# Mutating a minibinder against a Chryseobacterium cupin domain-containing protein

Target, a cupin domain-containing protein from Chryseobacterium: MSTSINNYIVKTEQKEWQPLIEKGIHYEGIFVKSLKFDPEQNRSTTILLKFEPGASYPYHNHPAGEELFILEGDAVIAGGNLKKGDYLYTPPSFKHSVTSENGCIILFIVPEEVEIL

Starting binder: SIREMTGKELIEYLFADPKRQKLLPKFMPIFYDKYFKGKSKKEMLEAIKKLPKEDYELFIDMLRDALLTEEALQ

Predicted starting complex, target first:
Amino acid sequence: MSTSINNYIVKTEQKEWQPLIEKGIHYEGIFVKSLKFDPEQNRSTTILLKFEPGASYPYHNHPAGEELFILEGDAVIAGGNLKKGDYLYTPPSFKHSVTSENGCIILFIVPEEVEIL
Amino acid sequence: SIREMTGKELIEYLFADPKRQKLLPKFMPIFYDKYFKGKSKKEMLEAIKKLPKEDYELFIDMLRDALLTEEALQ
């Protein structure tokens, strides 16, 4: 099979939002689109999350840190306000939650599996 | 400020307004289910006093984060 750029392009508007379920936990009001799957870890390491207005992802840790970019809407993380166009890197052990008052879409890059607390 | 509050001050702040108790299942659902679910205020305060050191420290960190979030949304 020849290698094509089309094997790597993700047309996110053509994907369906799926309920966010992690380790058997359903996160009400949060939806996911997988962008990059890591077969070695058997998980997606790059995702989009959609938060409905008022949704929260509870207190957690990313053992290898986390990068995120606000594509739409607003979020509060560790008491800080973020909006469309904002970027955040949280280093390992910087624990936090994520809440969106008005709803948001966030790109997440999560090199290692989340630690639920 | 919430960032500078001691654990004791954070706990007092939590219980000073019944509306703040809704933060517990929202921001720390696993911890809430284990230690607080179905308990009165008095029972929750007793549960907090009996927490192992590591769980107490985690609880305080989670509570601070939840309260900072609520403050930022004001």

All structures and binding effects described here are predicted by computation, and none has been measured.

## Mutant 1

How does the binder mutation L73A compare with the starting design?

Result: Computed binding goes down sharply. Binder L73, in helix 5, packs against target V76 and E101, whereas the alanine version cannot be placed reliably on the target. Alanine is probably too short to supply leucine's hydrophobic contact.

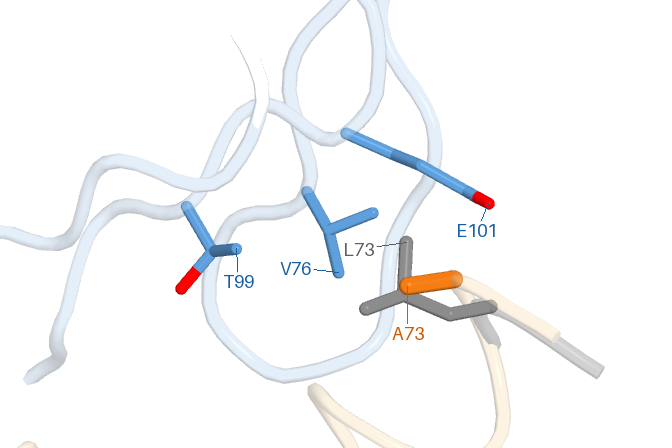
L73A beside target V76, T99 and E101, with the old side chain gray, the new one orange and target residues blue. Here and below, any dashes link polar atoms that lie close in one sampled model; the text follows the consensus of the predictions, so the two can differ.

## Mutant 2

What does L58Y+M62H+L73R do to the starting design?

Result: It is predicted to destabilize the complex greatly. In helix 5, binder L58 and M62 rest against target Y59, and L73 against target V76 and E101. No dependable binding arrangement emerges afterward. More polar side chains may suit these surfaces poorly, though their separate effects are unknown.

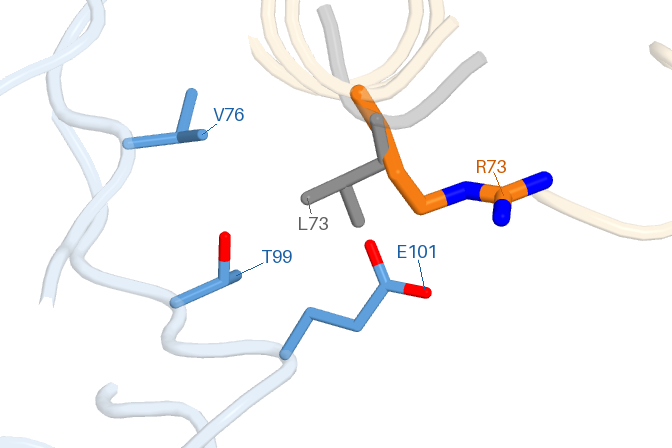
L73R with target V76, T99 and E101.

## Mutant 3

How does the starting design respond to R3I+P29W+A72S?

Result: The predicted effect is strongly negative. Binder W29 reaches target I25 and Y27 in addition to P58, and binder S72 hydrogen-bonds to the backbone of target G79. However, isoleucine at loop position 3 loses arginine's hydrogen bond to the backbone of target A78, which may outweigh the additions.

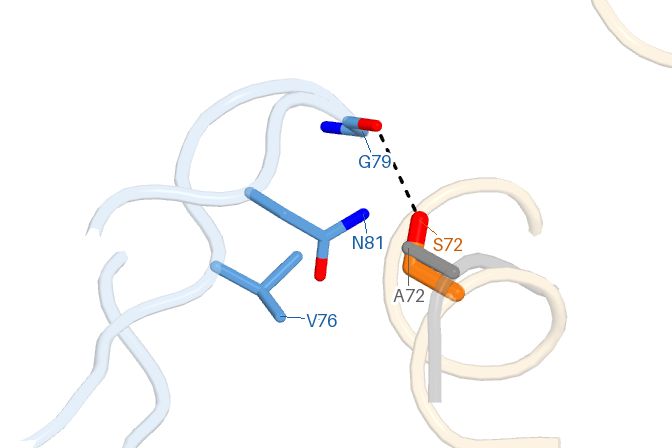
A72S with target V76, G79 and N81.

## Mutant 4

What happens when the starting design receives L24M+I30R?

Result: Computed binding goes up, making this the best design so far. In helix 3, binder R30 keeps isoleucine's packing against target I116 and adds a hydrogen bond to its backbone. Position 24 has no lasting target contact before or after, so arginine's reach and hydrogen bonding are a plausible but unproven explanation.

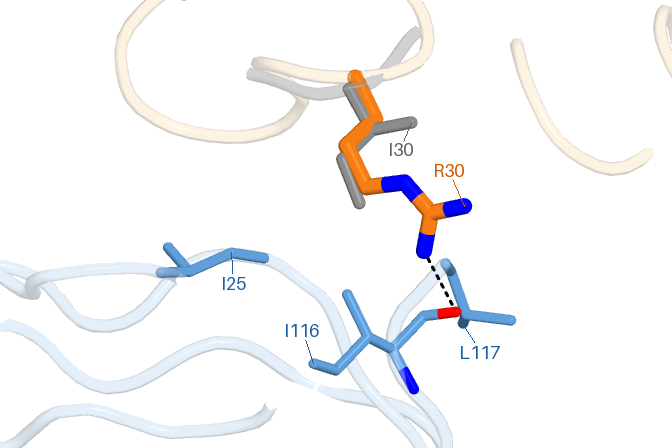
I30R with target I25, I116 and L117.

## Mutant 5

With L24M+I30R carried forward, what does D61N+M62F do?

Result: The mutant ranks far worse. Binder position 61 still only grazes target Y59, while F62 keeps methionine's packing there and adds a hydrogen bond through its own backbone. Elsewhere, contacts form with target K95 and A78, but binder K26 leaves target S56 and binder T69 leaves target T99. The rigid ring may shift how the binder sits.

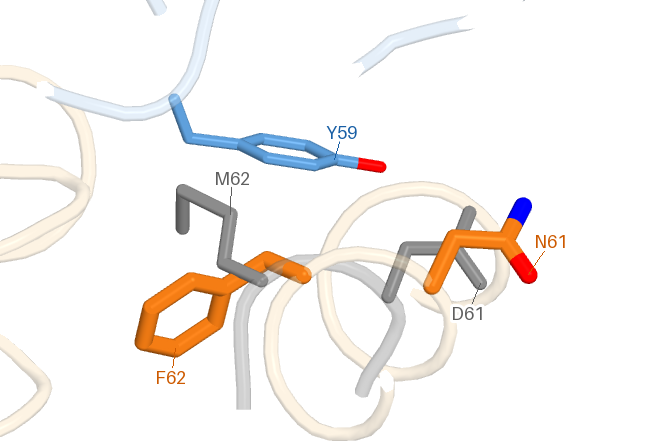
D61N+M62F with target Y59.

## Mutant 6

How does R3N+D65E+L73Q affect the best design so far?

Result: It is computed to be highly unfavorable. Binder D65, in helix 5, lies against target Y59 and H96 and hydrogen-bonds to both the backbone and side chain of target S97. The mutant's placement is uncertain. Glutamate may be too long here, but the contacts of binder R3 and L73 are also at stake.

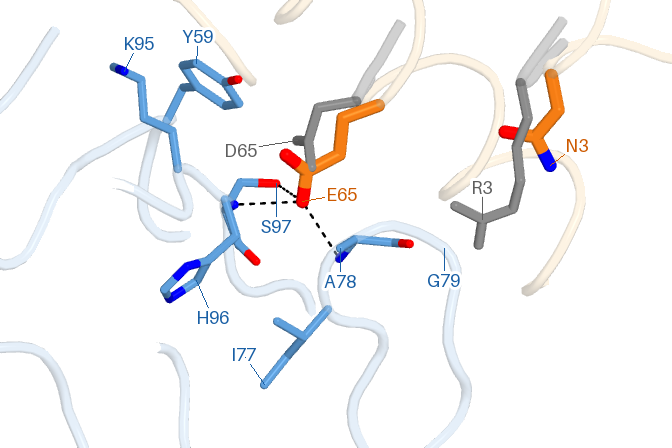
R3N+D65E with target Y59, A78, H96, S97 and their neighbors.

## Mutant 7

What is the effect of F27I+L68F+A72G?

Result: Computed binding goes down. Binder I27 preserves phenylalanine's contacts with target Y59 and S97, and binder F68 sits closer than leucine to target A78 and G79. Lacking a side chain, binder G72 only skims target V76 and G79. Binder R3 also loses its hydrogen bond and R30 its packing, perhaps outweighing a new bond from binder K26 to target G54.

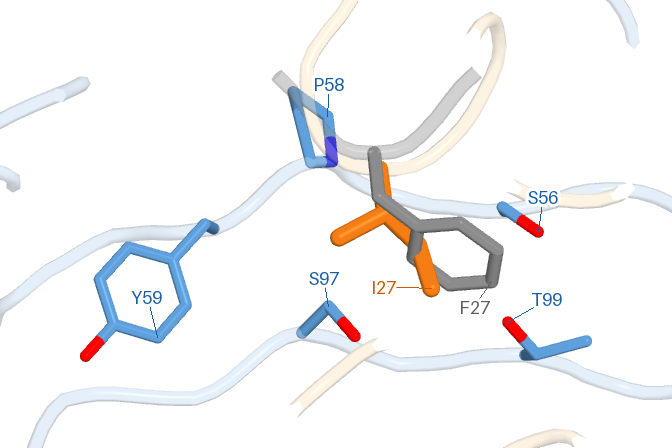
F27I with target S56, P58, Y59, S97 and T99.

## Mutant 8

Where does M62L+A72N rank against the best design so far?

Result: It ranks much worse. Binder L62 still meets target Y59, and N72 adds hydrogen bonds to target G79 and N81. Yet in helix 2, binder F27 loses its backbone bond to target Y59 and its packing on S97, while binder K26 leaves target S56. Gains near the binder's end may come at helix 2's expense.

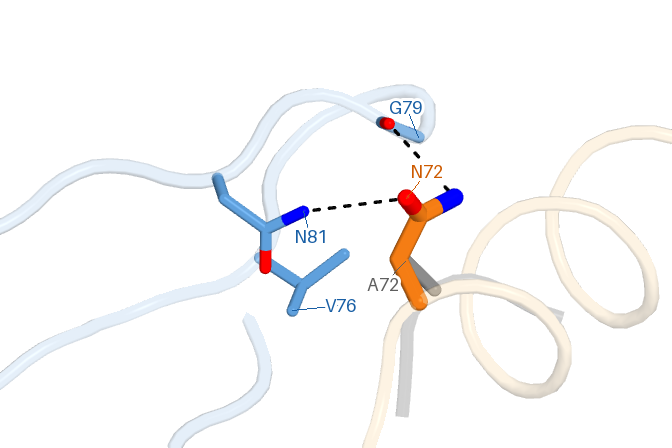
A72N with target V76, G79 and N81.

## Mutant 9

What follows from L23I+F27Y+R30K?

Result: The combination is predicted to destabilize the complex substantially. Binder Y27 lacks phenylalanine's backbone bond to target Y59, and K30 lacks arginine's bond to target I116, leaving both with only glancing contacts. Binder position 23 has no steady partner either way, so the lost bonds are the likelier cause.

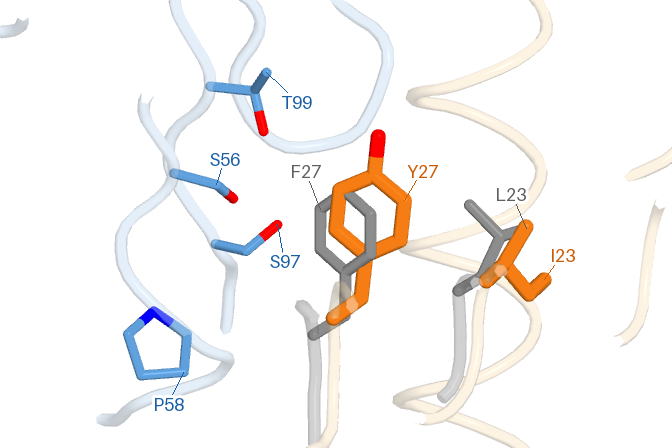
L23I+F27Y with target S56, P58, S97 and T99.

## Mutant 10

What does D61F do by itself?

Result: Computed binding goes down steeply. Binder D61, in helix 5, only brushes target Y59, yet with phenylalanine no convincing complex is predicted. That light contact does not explain so large an effect.

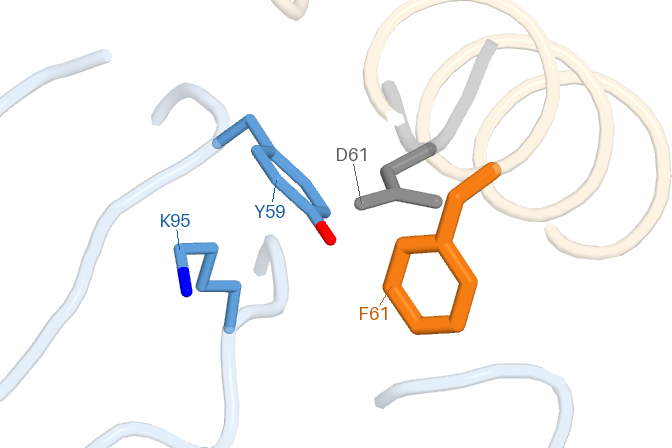
D61F with target Y59 and K95.

## Mutant 11

What does Y13K do by itself?

Result: It is computed to be favorable and joins the best design so far. Neither tyrosine nor lysine at this helix 1 position touches the target consistently, so the contacts leave the gain unexplained.

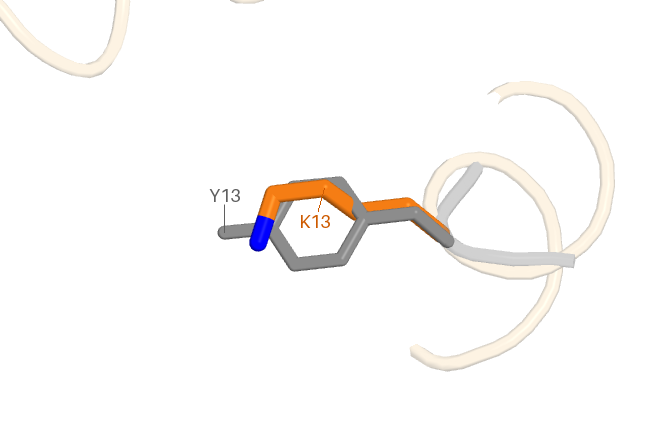
Y13K, with no target residue near enough to draw.

## Mutant 12

With Y13K carried forward, how does P29Q+L58M+L73Q fare?

Result: The predicted effect is large and negative. Binder Q29 loses proline's contact with target P58, and binder position 58 trades target Y59 for L117. Binder Q73 only grazes target V76 and E101, where leucine packed. Polar glutamines probably replace the nonpolar packing poorly.

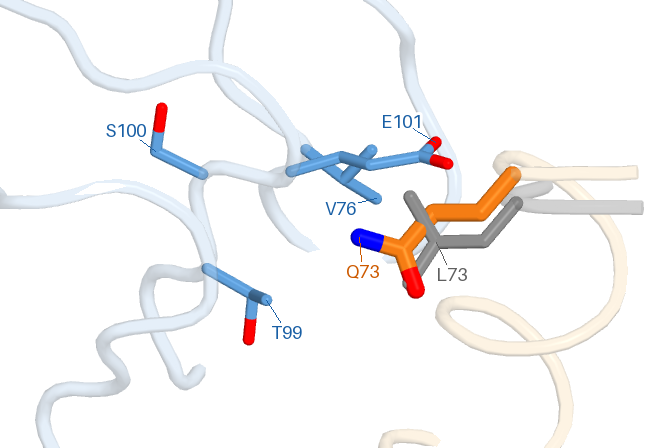
L73Q with target V76, T99, S100 and E101.

## Mutant 13

How does the charge reversal E46K fare?

Result: Computed binding is essentially unchanged, and the mutation is not kept. This helix 4 position makes no persistent target contact with either charge.

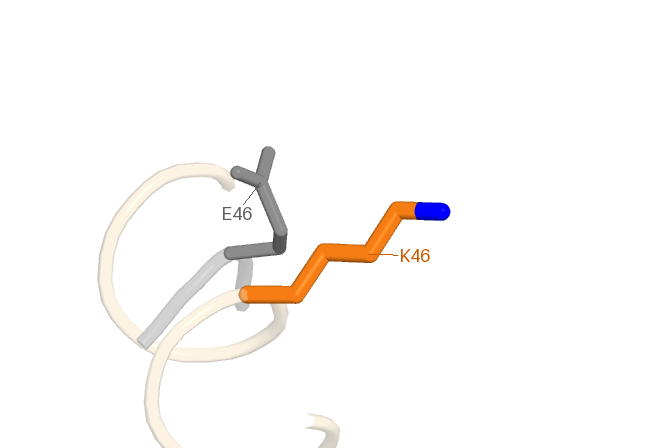
E46K, with no target residue near enough to draw.

## Mutant 14

What does D61E+L68Y+L73I do to the best design so far?

Result: It is computed to be very unfavorable. Binder E61 gains a hydrogen bond to target Y59 and a salt bridge to K95, and binder Y68 settles against target A78 and G79. But binder I73 misses target V76, binder R3 loses its hydrogen bond, and D65 loses target H96 and the S97 backbone. The new contacts apparently cannot make up for these.

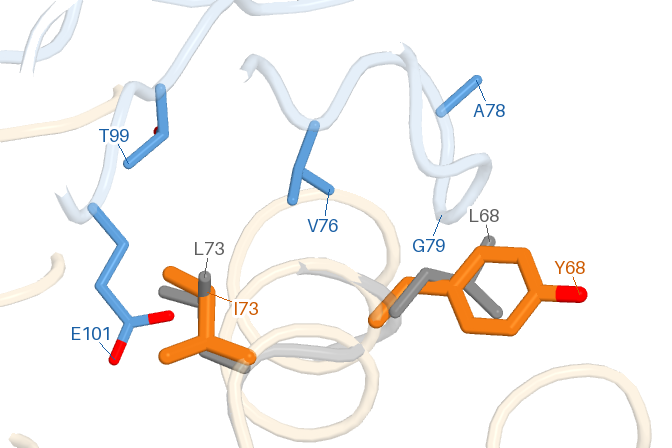
L68Y+L73I with target V76, A78, G79, T99 and E101.

## Mutant 15

Where does F27S+R30W+D61V rank?

Result: It ranks far worse. Binder W30 spreads over target I25, Y27, P58 and I116 but gives up arginine's hydrogen bond. Binder S27 keeps the backbone bond to target Y59 without packing on S97. Binder V61 stays against target Y59, while binder L58 loses it. Broader packing may be a poor trade for the lost contacts.

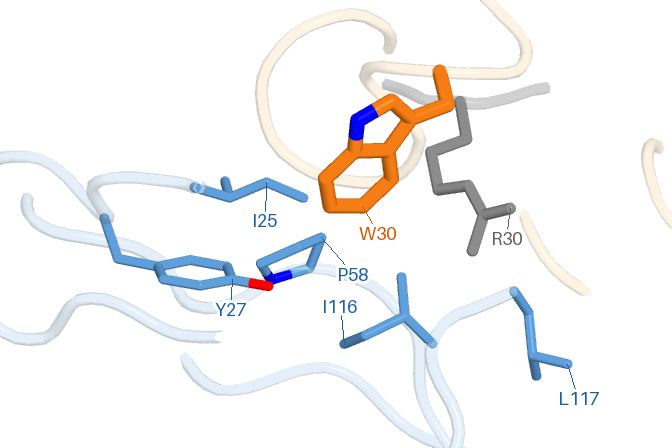
R30W with target I25, Y27, P58, I116 and L117.

## Mutant 16

What is the effect of P25K+F27L+K39M?

Result: It is predicted to stabilize the complex and becomes the best design so far. Binder L27 retains the backbone bond to target Y59 but no longer packs on S97. Binder positions 25, in helix 2, and 39, in a loop, lack steady target contacts throughout. The contacts do not reveal which mutation helps, or why.

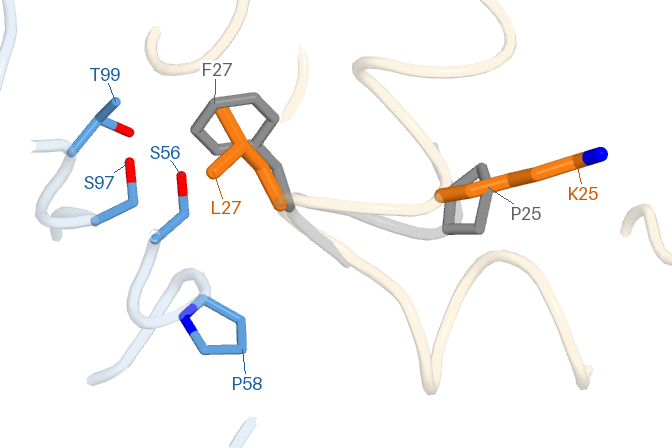
P25K+F27L with target S56, P58, S97 and T99.

## Mutant 17

With P25K+F27L+K39M carried forward, what does R3W+D61F+L68V do?

Result: Computed binding goes down greatly. Beforehand, binder R3 and L68 both engage target A78, and binder D61 lightly touches target Y59. Afterward, the binder has no reliable placement. D61F was damaging alone and may be enough to account for this.

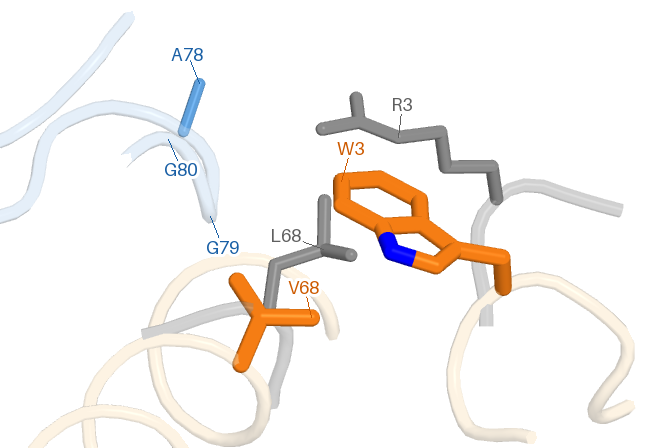
R3W+L68V with target A78, G79 and G80.

## The final design and what the target wants

The best design overall is mutant 16, which carries Y13K+L24M+P25K+F27L+I30R+K39M and ranks far better than the start in predicted binding.

Final binder: SIREMTGKELIEKLFADPKRQKLMKKLMPRFYDKYFKGMSKKEMLEAIKKLPKEDYELFIDMLRDALLTEEALQ

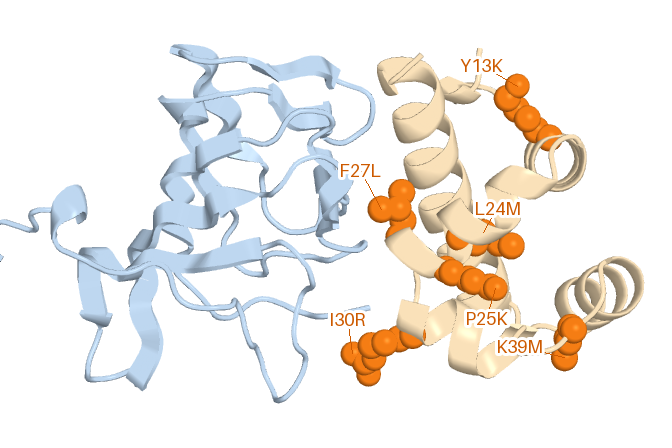
The final complex, with the target pale blue, the binder pale orange and side chains changed from the start as orange spheres.

The predictions favor hydrogen bonds to the target's backbone: from binder R3 to target A78, binder R30 to target I116 and binder D65 to target S97. Binder position 27 bonds to target Y59 through its own backbone and carries leucine or phenylalanine in the favored designs.

Around these bonds, the predictions favor modest, mostly nonpolar side chains. Binder P29 rests on target P58, binder L58 and M62 on target Y59 and L117, and binder L68 on target A78. Binder T69, A72 and L73 gather around target V76, with the most direct evidence supporting L73.

They disfavor alanine at binder position 73 and phenylalanine at 61. Polar replacements at 72 and 73 and aromatic ones at 29, 30, 58, 62 and 68 also fare poorly, though only combinations are tested. Above all, they argue against adding contacts at the cost of the existing backbone bonds and packing.